# Designing a minibinder against NADH-quinone oxidoreductase subunit C

A tryptophan on a helix is the landmark of this site on bacterial NADH-quinone oxidoreductase subunit C. Around it lie acidic side chains, loops rich in leucine and aromatic residues, and a short strand near the C-terminus. All structures and effects on binding described here are computed, and none is measured.

Target sequence: MSNVTRERVTAQFGDKILATTEHFGELAFVIDKSTIVALARFLRDDVALKYVHLSDITATDWPQREKRFEVIYHLYSYDLTEYVRFKVHVADKESVPTLTGEWDTANWLEREVFDLFGVPFDGHPDLRRILLWDEFEGHPLRKDYPLTYETPQFTYNKDLPPEVIK

Starting binder, 82 residues: GEEELKKIIKYALDLAKEIKKETEDLDENGTLYKQDIFDKDGNAKYRIRIIKVGKEVWLFVLVRDEKSKDPFDFYLYFFIIN

Modelled complex:
């Protein structure tokens, strides 16, 4: 973990940083969704930080919470040789601003989160399912996704793996 | 080409079967594995995603459509691991 990241982010954003955590040397900031774009830009562009690589966007589901989804952004700095994360919490159907204006790779990563959890991304140029097909019902990484599931009409038979397809 | 794709799919299937064995005790949905495989220019050519849905393990293998102008066009191979 780099003390420079904590110091510069705290100085720049002040009380907009709702919490700071550190686990196994990996720093994470908790913010409101309104701060996502500004924080991402700062982490990328600050001359001492240069977290230029958006390596992943992931999510977790906490169904007991009003803001049930935690969306997690993973950035990497080649100069610091470190990762940093920031996290936002949103309710079901509450949108998160897109980062596709900042990184092309956000396009795919946001579609994965949308597909698997159902979190919408405001301003995404083409927000649609990417892993599952359009007719698929539901979002399989939600904790309340049914234990039995139904595959669409063109899904492979689950008793026979598709590796027998030519 | 087609031979490389067959090797990637075989690799992904073997990996998903191992992960299914290792995660049989888990009863929560979640991402079990993510891997991107890049070409020499640093562009993702294959993407592997393995997720847990109930007792099942689902495998996605995404293959870039190199002839498409859209960098986000891909072919999907989808498997439910027995």
């Amino acid at each position: 973990m780099s003390n420079v990241t904590r110091e510069r982010v705290t100085a720049q954003f002040g009380d907009k940083i709702l919490a700071t955590t550190e686990h196994f040397g990996e720093l994470a900031f908790v913010i409101d969704k309104s701060t996502i774009v500004a924080l991402a830009r700062f982490l990328r562009d600050d001359v001492a930080l240069k977290y230029v690589h958006l390596s992943d966007i992931t999510a977790t589901d906490w169904p007991q919470r009003e803001k049930r989804f935690e969306v997690i952004y993973h950035l990497y700095s080649y100069d610091l040789t470190e990762y940093v994360r920031f996290k936002v919490h949103v309710a079901d159907k509450e949108s998160v601003p897109t980062l596709t204006g900042e990184w092309d790779t956000a396009n795919w990563l946001e579609r994965e989160v949308f597909d698997l959890f159902g979190v919408p991304f405001d301003g995404h140029p083409d927000l649609r399912r990417i892993l599952l097909w359009d007719e698929f019902e539901g979002h399989p990484l939600r904790k309340d996704y049914p234990l039995t599931y139904e595959t669409p009409q063109f899904t492979y038979n689950k008793d026979l793996p598709p590796e027998v397809i030519k | 080409g087609e031979e490389e794709l067959k090797k990637i799919i075989k690799y992904a299937l073997d990996l998903a079967k191992e992960i299914k064995k290792e995660t049989e005790d888990l009863d929560e949905n979640g991402t079990l594995y993510k891997q991107d495989i890049f070409d020499k220019d640093g562009n993702a050519k294959y993407r592997i995603r393995i997720i847990k849905v109930g007792k099942e393990v689902w495998l996605f293998v995404l293959v870039r459509d190199e002839k498409s102008k859209d960098p986000f066009d891909f072919y999907l191979y989808f498997f439910i691991i027995n």

The binder presents a four-stranded sheet to the target. Its R47, L62, F72 and F74 pack against the tryptophan, target W108, while K34 and R49 form salt bridges with acidic residues. Each design changes the reference, the best binder so far, and is compared with it. Changes always refer to binder positions.

## F74->I

With F74->I, computed binding goes up, and this design becomes the reference. Both side chains pack on target W108 from strand 4. Nearby, binder F72 gains a backbone hydrogen bond to W108, and R47 replaces K34 in a salt bridge with target E112. The smaller side chain may let its neighbours settle around the tryptophan.

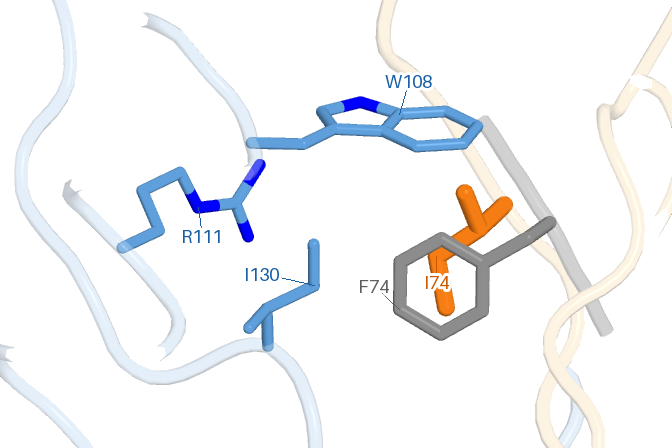
F74->I with target W108, R111 and I130; close-ups show the old side chain in gray, the new one in orange and target residues in blue. The close-ups each come from a single predicted structure, whose polar contacts are dashed; the text counts only contacts that most of the models share.

## R64->L and F79->L

Together, R64->L and F79->L leave computed binding about level, and neither is kept. On strand 3, L64 packs on target W108, which the arginine only grazes. On strand 4, L79 finds target I165. However, binder F72 and I74 lose their packing on W108, so gains and losses may cancel.

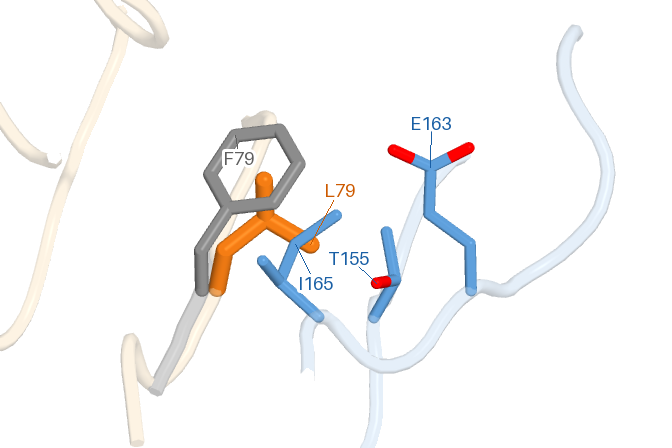
F79->L with target T155, E163 and I165.

## I51->N

I51->N is predicted to destabilize the complex and is discarded. This strand 2 position still touches target L141, but a polar amide is probably a poorer partner for leucine than isoleucine is. Binder R47 also leaves target W108.

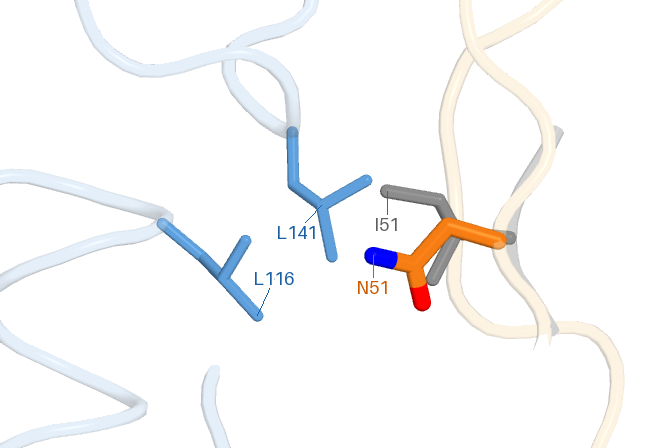
I51->N with target L116 and L141.

## S68->Q

The design carrying S68->Q is less likely to bind, by the model, and the reference stands. Neither residue makes lasting contact with the target from this loop, so the contacts do not explain the decline.

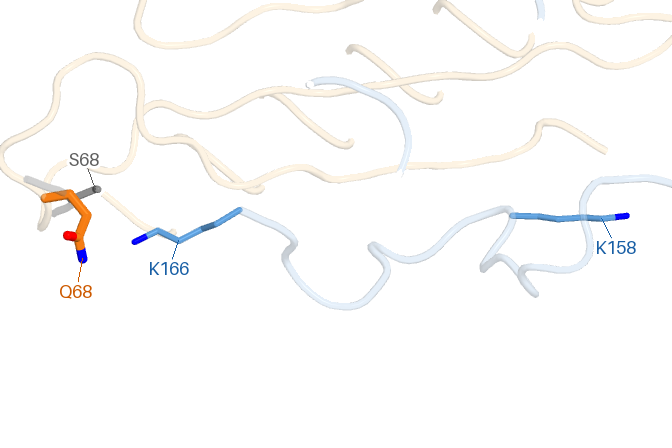
S68->Q with target K158 and K166.

## R47->K and R64->D

Computed binding goes down with R47->K and R64->D, and both are dropped. On strand 2, K47 still packs on target W108 but lacks the arginine's salt bridge to target E112. The pose shifts, and both D64 and binder F72 lose touch with W108. An added carboxylate may suit this acidic region poorly, although the two changes cannot be separated here.

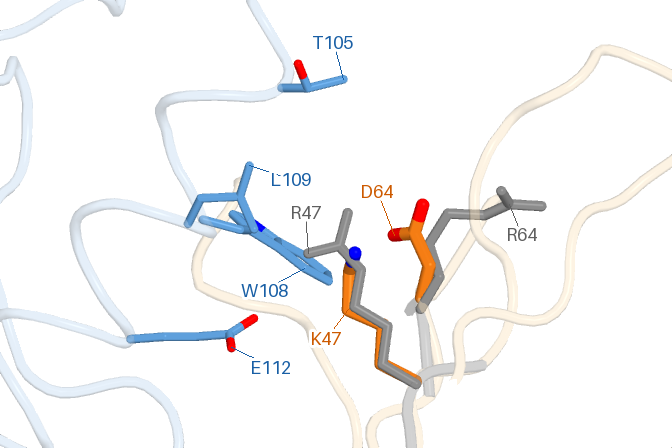
R47->K and R64->D with target T105, W108, L109 and E112.

## F72->L

F72->L makes the binder less likely to bind, by the model, so phenylalanine stays. In this loop, leucine keeps the contacts with target N107 and W108 but no longer reaches target D104. The pose moves, and binder R47 loses its salt bridge. The flat ring may fit this helix surface better.

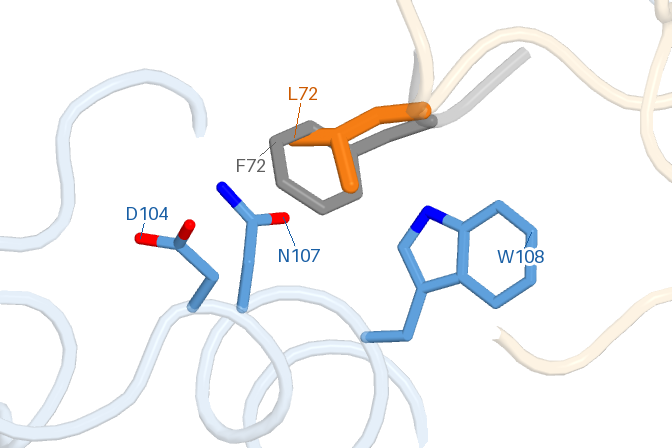
F72->L with target D104, N107 and W108.

## T31->E

Computed binding is essentially unchanged by T31->E, which is not retained. On strand 1, threonine only brushes target L141, whereas glutamate packs on it and hydrogen-bonds to target T58. The cost of stripping water from a carboxylate may offset the new bond.

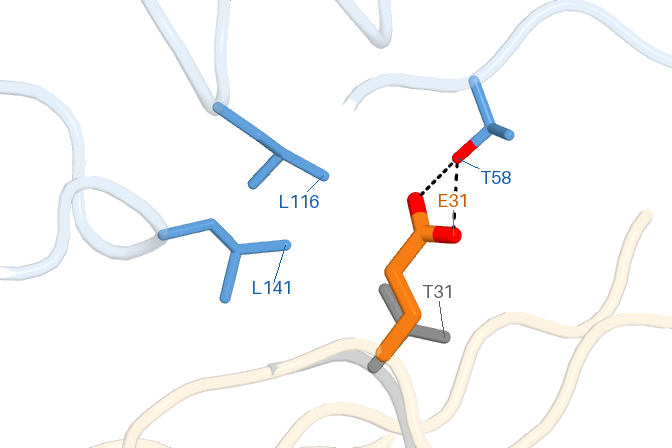
T31->E with target T58, L116 and L141.

## N29->D and F72->W

The pair N29->D and F72->W is predicted to destabilize the complex and is set aside. In its loop, D29 only skims target L141, on which asparagine packs. W72 preserves the phenylalanine's contacts with target D104, N107 and W108. Looser packing at 29 or extra bulk at 72 could be responsible.

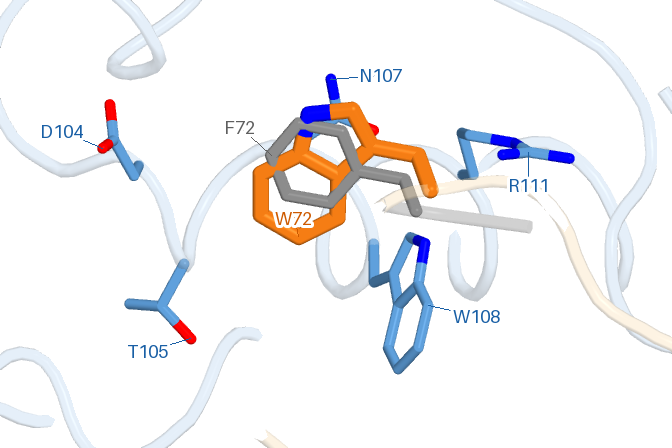
F72->W with target D104, T105, N107, W108 and R111.

## S68->W and Y77->T

By the model, a binder with S68->W and Y77->T is about as likely to bind as the reference, which remains in place. Even tryptophan finds no stable partner at 68. On strand 4, threonine touches target T155 as tyrosine does, suggesting that this contact needs no ring. Binder F72 loses its backbone hydrogen bond without evident cost.

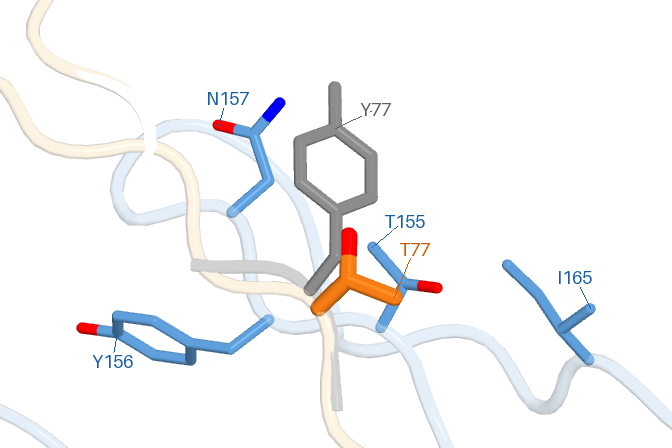
Y77->T with target T155, Y156, N157 and I165.

## F78->R

F78->R is predicted to stabilize the complex and is carried forward. Phenylalanine on strand 4 packs on target W133, T151 and F154. Arginine keeps the F154 contact, hydrogen-bonds to the backbone of target L131 and forms a salt bridge with target E163. Its long chain and charged tip appear to suit this mixed surface. Binder W58 and F60 also gain packing on F154, while R47 gives up its salt bridge.

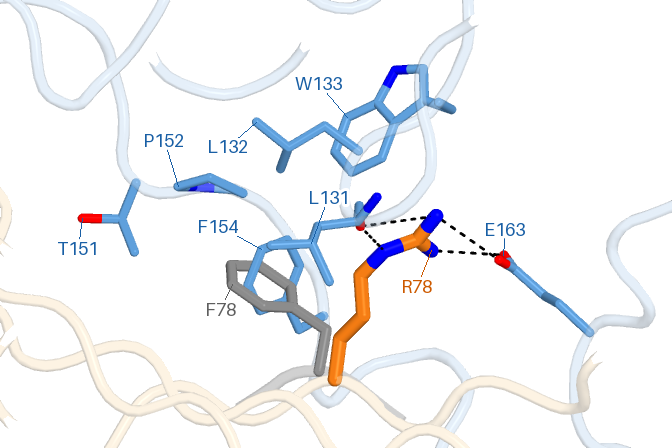
F78->R with target L131, L132, W133, T151, P152, F154 and E163.

## N29->Y

N29->Y has little effect on computed binding and is not adopted. Tyrosine spreads over target L141, R142, K143 and Y145 and hydrogen-bonds to the Y145 backbone. It gives up the asparagine's hydrogen bonds to the same loop, and binder E28 loses its salt bridge with K143. The exchange seems roughly even.

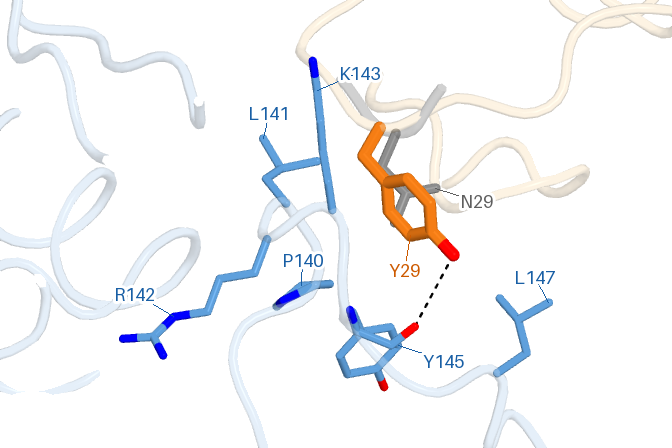
N29->Y with target P140, L141, R142, K143, Y145 and L147.

## I74->L and L76->V

With I74->L and L76->V, the design is more likely to bind, by the model, and becomes the reference. Both positions pair with the target's C-terminal strand through backbone hydrogen bonds, 74 with I165 and 76 with E163, and these persist. L74 retains its packing on target W108, I130 and I165. The shorter V76 releases target L131, while binder L62 gains contact with W108. Valine's preference for strands or a better joint fit may help, but neither change is tested alone.

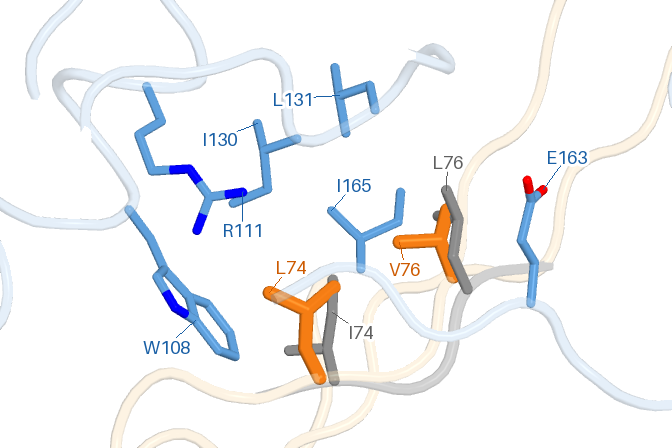
I74->L and L76->V with target W108, R111, I130, L131, E163 and I165.

## R49->E and F60->Q

Computed binding goes down sharply with R49->E and F60->Q, and both are rejected. The model can no longer place the binder reliably. In the reference, R49 on strand 2 forms a salt bridge with target E112, and F60 on strand 3 packs on target L131, L132 and F154. Charge repulsion and a polar group in a hydrophobic patch are both plausible causes.

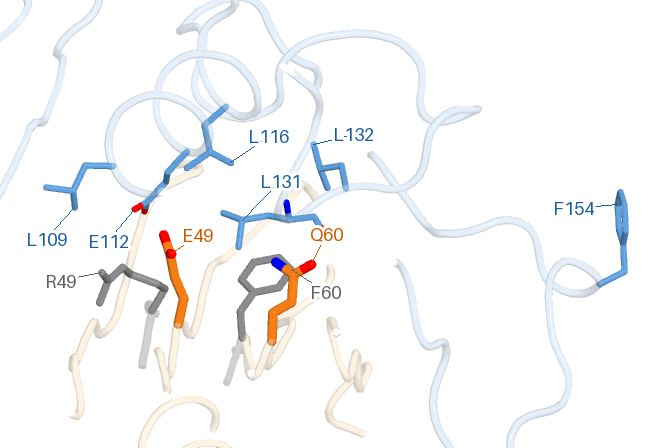
R49->E and F60->Q with target L109, E112, L116, L131, L132 and F154.

## R78->F

The reversal R78->F is predicted to destabilize the complex, so arginine stays. Phenylalanine packs on target W133 and T151 but can make neither the salt bridge to E163 nor the hydrogen bond to the L131 backbone. Binder W58 also loses target P152 and F154. Arginine is thus preferred in two sequence backgrounds.

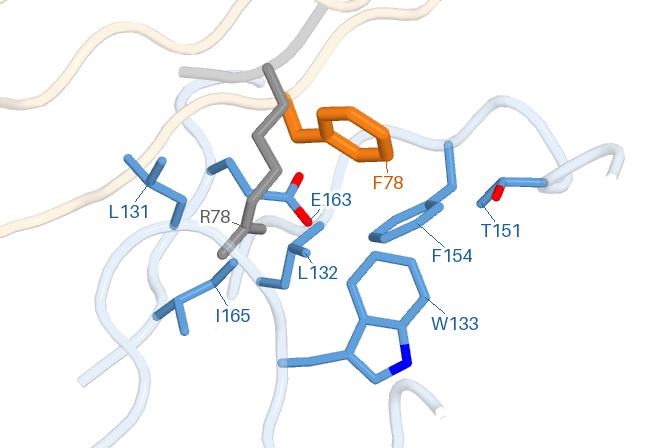
R78->F with target L131, L132, W133, T151, F154, E163 and I165.

## R47->K

On its own, R47->K leaves computed binding much the same, and the reference is retained. Both residues pack on target W108, and here the arginine has no salt bridge to lose. Binder V76 loses its contacts with the target strand without clear penalty. The result casts some suspicion on R64->D in the earlier pair, though that reference differs.

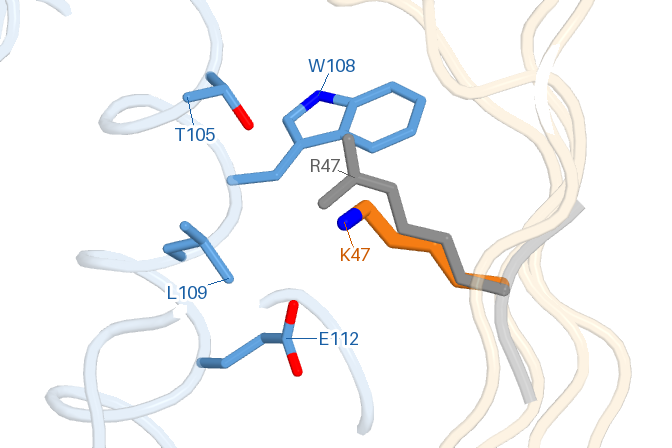
R47->K with target T105, W108, L109 and E112.

## The resulting binder

The best design differs from the start by F74->L, L76->V and F78->R, all on strand 4. It is far more likely to bind, by the model, and its interface is predicted with confidence.

Final sequence: GEEELKKIIKYALDLAKEIKKETEDLDENGTLYKQDIFDKDGNAKYRIRIIKVGKEVWLFVLVRDEKSKDPFDLYVYRFIIN

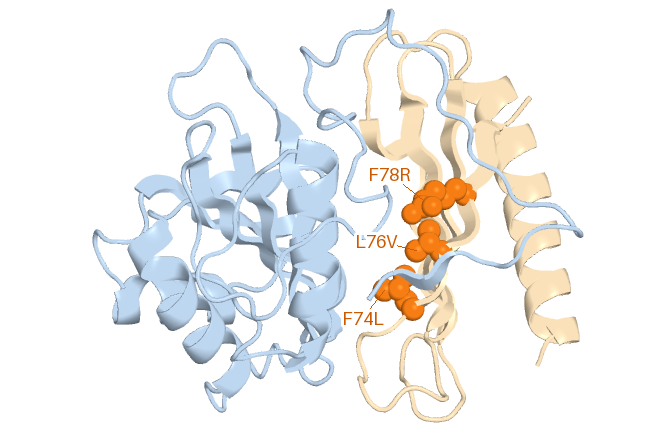
The final complex, with the target in pale blue, the binder in pale orange and side chains that differ from the start as orange spheres.

## What the target asks of a binder

The predictions favor nonpolar packing around target W108, with phenylalanine at binder position 72, an aliphatic residue at 74, and arginine or lysine at 47. They favor L74 and V76 together, where the binder's backbone pairs with the target strand. Position 78 does better with arginine, which reaches target E163 and the L131 backbone, than with phenylalanine.

Elsewhere, the favored design keeps hydrophobic I51 against target L141, aromatic W58 and F60 against F154 and neighbouring loop residues, and positive K34 and R49 opposite target D56 and E112. Above all, the predictions argue against combining an acidic residue at 49 with a polar one at 60. They also disfavor asparagine at 51, leucine at 72 and glutamine at 68, as well as the pairs K47 with D64 and D29 with W72. Extra contacts from positions 29 and 31 bring no predicted gain.